# Fitting a nanobody to a Eubacteriales head-tail adaptor protein

The starting design is a 119-residue nanobody that sets all three CDR loops against the strands of its target, a head-tail adaptor protein from Eubacteriales.

Target: MAISTISVSIGQLNTPIEIQRFEKQIDDYGFDKSVWKTIARPRCKVDFDDRLIRQILREDGVDTTSVKLFTMRYIANITTKDRIYYKGKEFEIYSIQNINENNRFMRLWGREIEPTS

Starting nanobody: QVKLQESGGGLVQPGESLTLSCAVSVRSILFKEMGWYRQAPGKQREMVASIQLFGETKYLDSVKGRFTVSRDNTKNTVKLQMNSLKPEDTAIYYCNAESSKNFIYYDYWGQGTQVTVSS

Co-folded model of the target and the binder:
Amino acid sequence: MAISTISVSIGQLNTPIEIQRFEKQIDDYGFDKSVWKTIARPRCKVDFDDRLIRQILREDGVDTTSVKLFTMRYIANITTKDRIYYKGKEFEIYSIQNINENNRFMRLWGREIEPTS
Amino acid sequence: QVKLQESGGGLVQPGESLTLSCAVSVRSILFKEMGWYRQAPGKQREMVASIQLFGETKYLDSVKGRFTVSRDNTKNTVKLQMNSLKPEDTAIYYCNAESSKNFIYYDYWGQGTQVTVSS
Repeated sequence: MAISTISVSIGQLNTPIEIQRFEKQIDDYGFDKSVWKTIARPRCKVDFDDRLIRQILREDGVDTTSVKLFTMRYIANITTKDRIYYKGKEFEIYSIQNINENNRFMRLWGREIEPTS
Repeated sequence: QVKLQESGGGLVQPGESLTLSCAVSVRSILFKEMGWYRQAPGKQREMVASIQLFGETKYLDSVKGRFTVSRDNTKNTVKLQMNSLKPEDTAIYYCNAESSKNFIYYDYWGQGTQVTVSS
């Protein structure tokens, strides 16, 4: 049995996404001008092969088809307060994994934000 | 109502081990981060250990190598294995869990469990 390591195929990192950060802005008149600003545009592999987290989310009554795994080259300073924009949809980041703890590749676990209207 | 219930505290001698466990009353919430804080009399509450959904951990420097945090996502539980306990580890230990929904953030705390390491 091989010792388990996580390997990333660079040739599969070909789907562009945006990583966005909330930037709070109140103008001189007190109006809220806060925006989500793009902080990175990585290329990634997008999967939805996370049966455990999808089962947990389904027990929550959330549409589990909205859960995706984004694999990309490592980017420092991304947090779970940032969001992913992918194919016109916004995703909350629920977990960030530094693959093999070596700062080369990372995984982001995202859940599509529920529609409100 | 979300409730966090700690167990496993007690009185031990230096060098002994304890395992703290925390159970969450609901399985319907996905917690981004779970962990343990402690507070000794006269001191501020401090983070001891935390663990993200898929395993990334952080530790207070003074407990690294002695304490191990783990979580079971199917049971929504978090545990703290405390080895080589010292009198300075004496404190009330609190379970903590953090969640969000549509970028509204929620923070949950247990009532605490006493850990006493005799001097």

Numbering is sequential along each chain, with no antibody scheme. In CDR1, Leu30 and Lys32 lie against target Tyr94. Phe54 of CDR2 rests on target Ile53, Ser95 and Trp109, while CDR3 hydrogen-bonds to target Glu92 and places Phe103 against target Trp36 and Ile113. All structures and outcomes here are computed, and none is confirmed by experiment. Each design is compared with its parent, the best design so far.

## CDR2 and its neighbors along the target strands

Glu56Asp + Lys101Arg is predicted to be deleterious. In the parent, Glu56 grazes target Ile96 and Lys101 forms a salt bridge with target Glu114. Both swaps preserve charge, but the variant has no reliable pose to explain the loss.

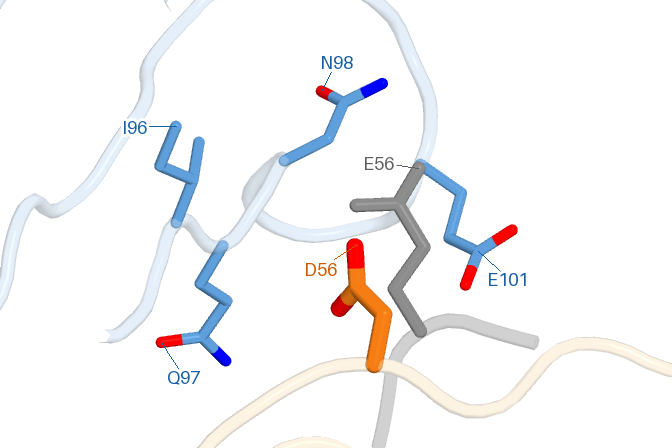
Glu56Asp near target Ile96, Gln97 and Asn98, with the old side chain gray, the new one orange and target residues blue. In every panel, a dashed line is a polar contact in that particular model; the text counts only contacts that most of the models share.

Lys32Glu + Phe54Tyr is expected to be a much weaker binder. Lys32 donates hydrogen bonds to the backbone of target Thr80 and Ile93, which a glutamate side chain cannot do, and tyrosine brings a hydroxyl into Phe54's largely nonpolar contacts. Either could hurt, though the new placement is uncertain.

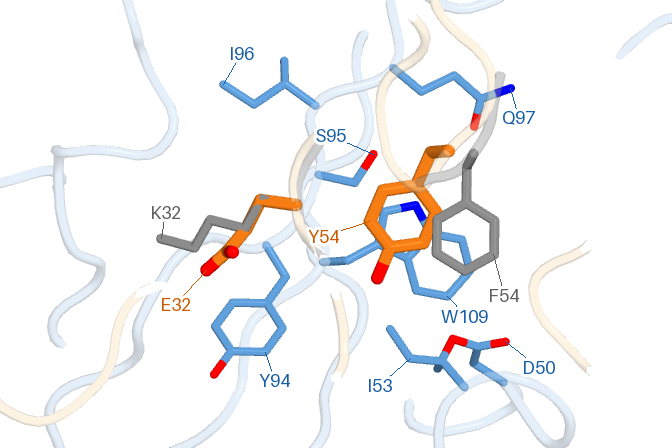
Lys32Glu + Phe54Tyr laid onto the parent's pose, near target Ile53, Tyr94 and Trp109.

Gln52Leu + Glu56Asp + Lys101Arg is predicted to be beneficial and becomes the parent. The latter two swaps lose as a pair, so Gln52Leu makes the difference in this background. Where glutamine only brushes the surface, leucine settles against target Thr80 and Ile96, probably burying more nonpolar area. Asp56 now hydrogen-bonds to the backbone of target Ile96 and Asn98. The gain comes despite like charges meeting, with Asp56 near target Glu101 and Arg101 near target Arg111.

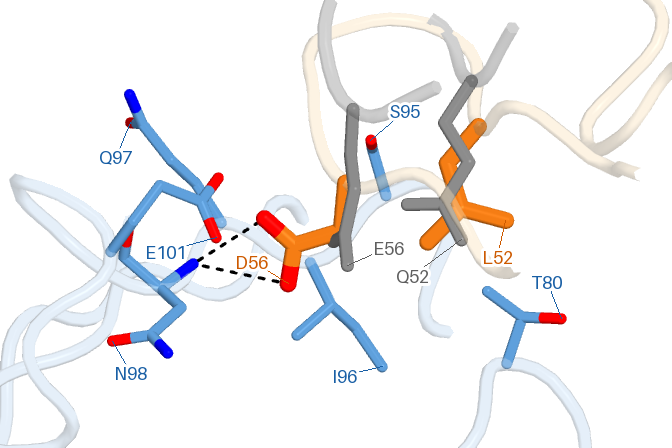
Gln52Leu + Glu56Asp beside target Thr80, Ile96, Asn98 and Glu101.

With Phe54Ile + Phe103Val, a much weaker binder is expected. Ile54 still reaches target Ser95 and Trp109, but Val103 keeps only target Trp36, giving up target Asp82, Arg83, Glu92 and Ile113. The nanobody shifts, and its Glu98 loses a salt bridge to target Lys81. Valine looks too small for the site, though both swaps may contribute.

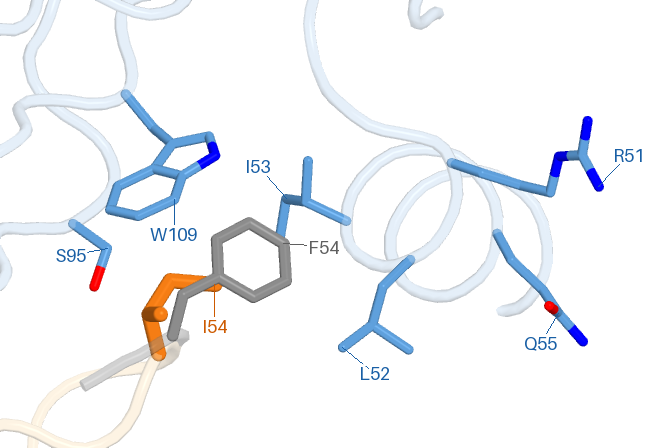
Phe54Ile among target Arg51, Leu52, Ile53, Ser95 and Trp109.

Lys32Thr + Phe103Leu is predicted to be strongly deleterious, and its docking is unresolved. In this parent, Lys32 adds a salt bridge with target Glu92 to its hydrogen bonds. Threonine lacks the reach and charge for that role, and leucine probably cannot reproduce the broad, flat contact of Phe103.

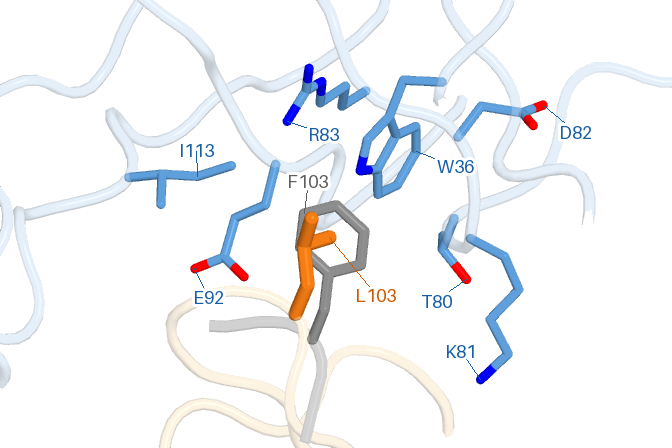
Phe103Leu beside target Trp36, Arg83, Glu92 and Ile113.

Leu52Ser + Tyr105Phe is expected to bind far more weakly. No dependable pose emerges, but serine presumably gives up leucine's hydrophobic contact with target Thr80 and Ile96. Any cost of removing the hydroxyl from Tyr105, which lies against target Lys81, cannot be separated from that.

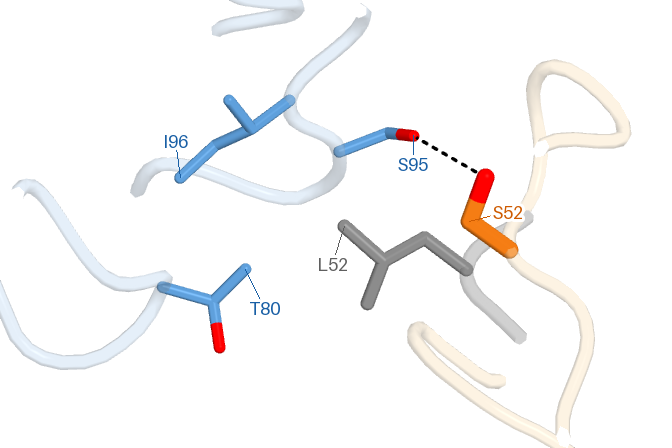
Leu52Ser facing target Thr80, Ser95 and Ile96.

For Leu52Ser + Leu53Asn + Asp56Leu, the predicted effect is strongly deleterious, with no clear binding mode. Leu53 has only marginal contacts, so the likelier costs are the shrunken side chain at 52 and the loss of Asp56's hydrogen bond to the backbone of target Asn98.

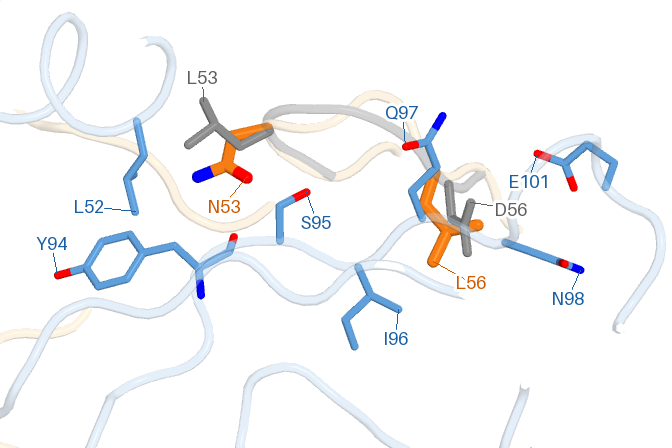
Leu53Asn + Asp56Leu laid onto the parent's pose, near target Tyr94, Ile96 and Asn98.

## CDR1 at the target helix and CDR3 around target Glu92

Ser28Thr + Leu30Ile is expected to be a stronger binder, and both swaps carry forward. Ile30 keeps leucine's contacts with target Gln55 and Tyr94 and adds target Ile56 and Glu59, while Thr28 skims target Arg58 and Glu59 as serine does. This suggests that isoleucine's branching fits better between helix and strand, although neither swap is tried alone. Binder Ser100 loses its backbone hydrogen bond to target Tyr94.

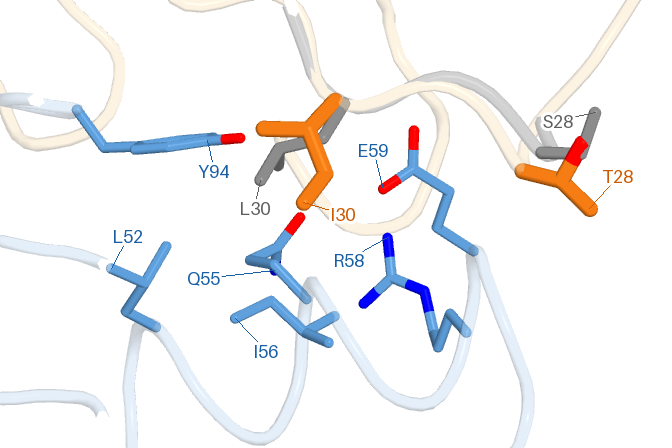
Ser28Thr + Leu30Ile near target Gln55, Ile56, Arg58, Glu59 and Tyr94.

Asp56Leu + Ser100Tyr + Asn102Tyr is predicted to be highly deleterious. The parent's Asp56 and Ser100 side chains hydrogen-bond to target Asn98 and Glu92, respectively. Leucine cannot do this, and two tyrosines may crowd CDR3, but the pose is too uncertain to tell.

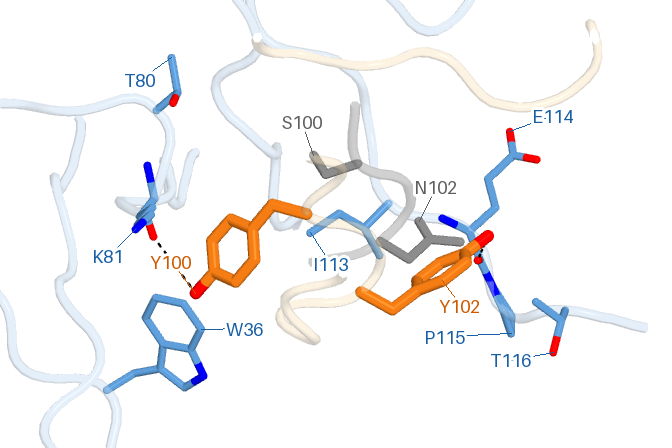
Ser100Tyr + Asn102Tyr near target Trp36, Lys81, Ile113 and Glu114.

Ile29Thr + Asn102Tyr is expected to give a much weaker binder. Thr29 gains contact with target Ile56 and a hydrogen bond to target Asp60, but its neighbor Ile30 comes away from target Gln55, Ile56 and Tyr94. Tyr102 meets target Ile113 while losing the backbone hydrogen bond to target Glu92. The new contacts apparently do not repay the lost ones.

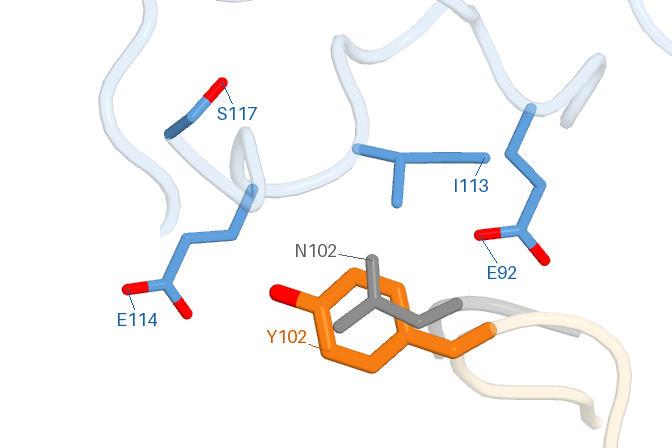
Asn102Tyr beside target Glu92, Ile113 and Glu114.

The prediction for Asp56His + Phe103Tyr is strongly deleterious, and the nanobody cannot be placed reliably. Histidine removes the carboxylate that bonds to target Asn98. Tyrosine keeps the ring at 103, so if that swap contributes, its hydroxyl may be hard to accommodate.

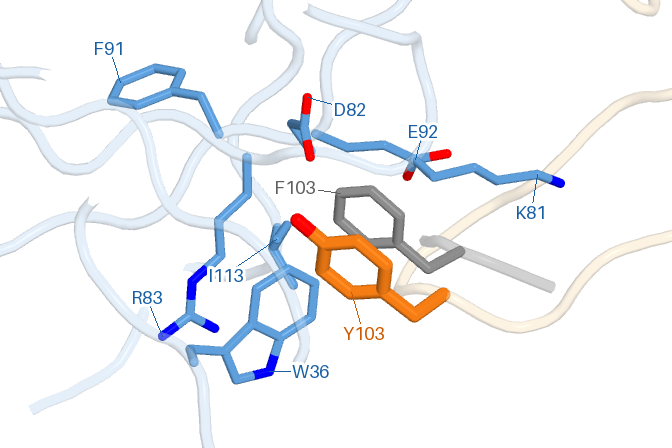
Phe103Tyr among target Trp36, Asp82, Arg83 and Glu92.

Ile30Pro + Leu53Phe + Phe54Ser is expected to be a far weaker binder. In a shifted pose, Phe53 lies against target Ile56, Tyr94 and Ser95, and Ser54 hydrogen-bonds to target Ser95 and Ile96. However, position 54 loses target Arg51 and Leu52, and position 30 loses target Gln55 and Glu59. Extra polar bonds seem a poor exchange for that packing.

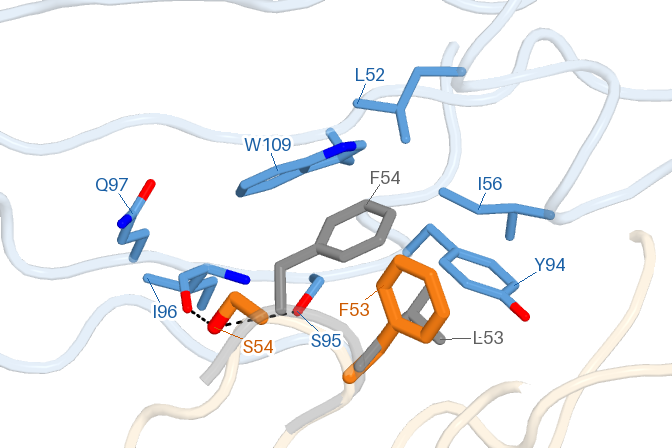
Leu53Phe + Phe54Ser near target Ile56, Tyr94, Ser95 and Trp109.

Thr28Ile + Ile30Arg + Phe103His is predicted to be severely deleterious. The nanobody moves, leaving neither Ile28 nor Arg30 in steady contact, and His103 lacks phenylalanine's contacts with target Asp82 and Arg83. A long, charged arginine is plausibly a poor match for the patch that Ile30 covers.

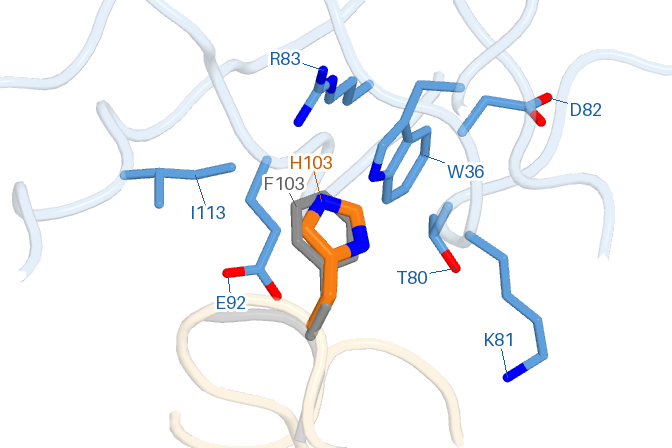
Phe103His beside target Trp36, Asp82, Arg83 and Ile113.

## The rim and center of the interface

With Arg27Lys + Tyr106His + Asp107Asn, a stronger binder is expected, and this design becomes the parent. Direct contacts do not explain it: residue 27 only grazes target Arg58 either way, and residues 106 and 107 have no lasting contact. The effect may be indirect, since Thr28 now reaches target Asp60, Ser100 regains its backbone bond to target Tyr94, and Arg101 trades a salt bridge with target Asp60 for one with target Asp63.

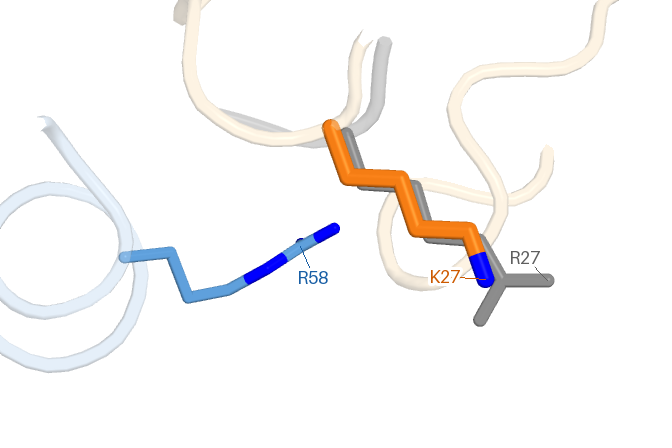
Arg27Lys beside target Arg58.

Ile30Tyr + Leu52Trp + Ser100Asn is predicted to be strongly deleterious and yields no trustworthy pose. Large rings may overfill the sites occupied by Ile30 and Leu52, while asparagine could disturb Ser100's hydrogen bonds to target Glu92 and Tyr94.

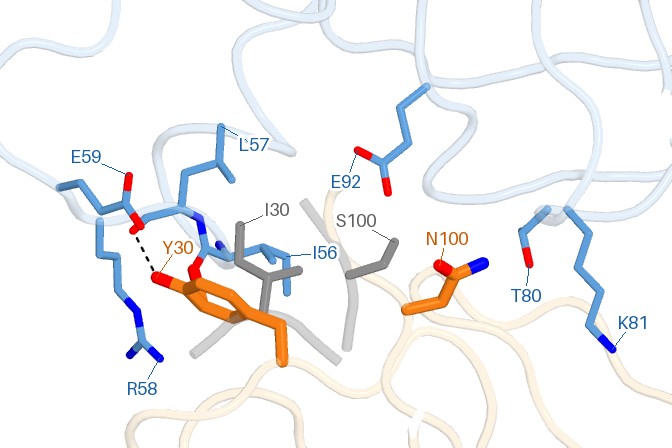
Ile30Tyr + Ser100Asn near target Ile56, Glu59, Lys81 and Glu92.

From Lys32Phe + Leu53Tyr + Phe54Tyr, much weaker binding is expected. Phe32 retains none of lysine's interactions, and the pose changes. Tyr53 picks up target Ile53 and Ser95, but Tyr54 loses target Arg51, Leu52 and Gln55, and Ile30 leaves target Gln55 and Glu59. Losing the lysine anchor may be what lets the loops slide.

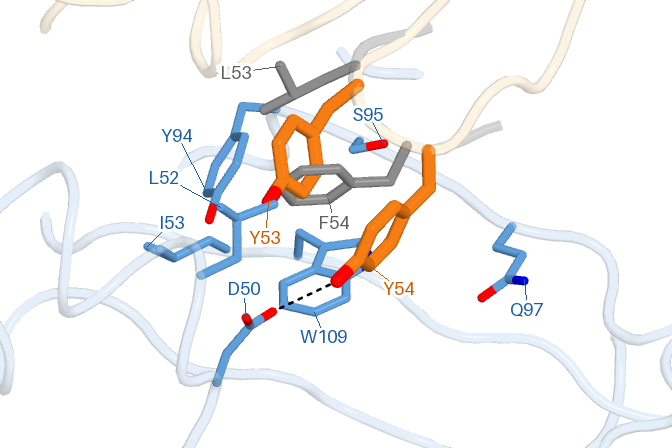
Leu53Tyr + Phe54Tyr near target Leu52, Ile53, Ser95 and Trp109.

Lys32Trp + Phe103Ile + Tyr105Asp is predicted to be highly deleterious, with no settled placement. It removes the lysine's polar network, the ring against target Trp36 and the tyrosine against target Lys81. Aspartate could in principle pair with that target lysine, but nothing suggests it compensates.

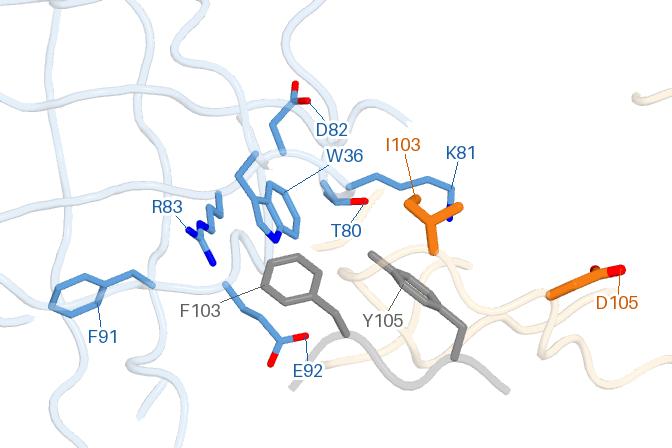
Phe103Ile + Tyr105Asp laid onto the parent's pose, near target Trp36, Lys81 and Glu92.

## The whole interface

The best design overall carries Arg27Lys + Ser28Thr + Leu30Ile + Gln52Leu + Glu56Asp + Lys101Arg + Tyr106His + Asp107Asn. It is expected to be a much stronger binder than the start, and its interface is modelled with confidence.

Final nanobody: QVKLQESGGGLVQPGESLTLSCAVSVKTIIFKEMGWYRQAPGKQREMVASILLFGDTKYLDSVKGRFTVSRDNTKNTVKLQMNSLKPEDTAIYYCNAESSRNFIYHNYWGQGTQVTVSS

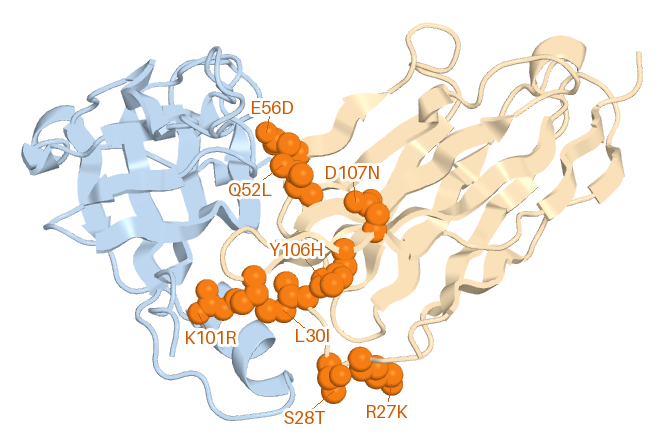
The whole final complex, with the target pale blue, the binder pale orange and side chains that differ from the start as orange spheres.

The predictions favor three anchors that are present from the start. Lys32 offers a long, positive side chain to target Glu92 and the nearby backbone. Phe54 spans the target helix and target Trp109, and Phe103 sits among target Trp36, Arg83 and Ile113. Every design that replaces one is predicted to bind much more weakly, even with tyrosine for phenylalanine, although each also carries other swaps.

Around these, the predictions favor medium-sized aliphatic residues: Leu52 against target Thr80 and Ile96, the most clearly isolated gain, and Ile30 between the target helix and target Tyr94. Compact polar residues suit the hydrogen-bonding positions, with Asp56 at target Asn98, and Ser100 and Asn102 at target Glu92. Arg101 ends up pairing with target Asp63, Glu92 and Glu114, while binder Glu98 and Tyr105 hold target Lys81.

The predictions argue against shrinking the anchors, putting bulky rings at binder positions 30, 32, 52, 100 or 102, and trading hydrophobic packing for extra hydrogen bonds. They leave more room for change at the rim, at binder positions 27, 106 and 107.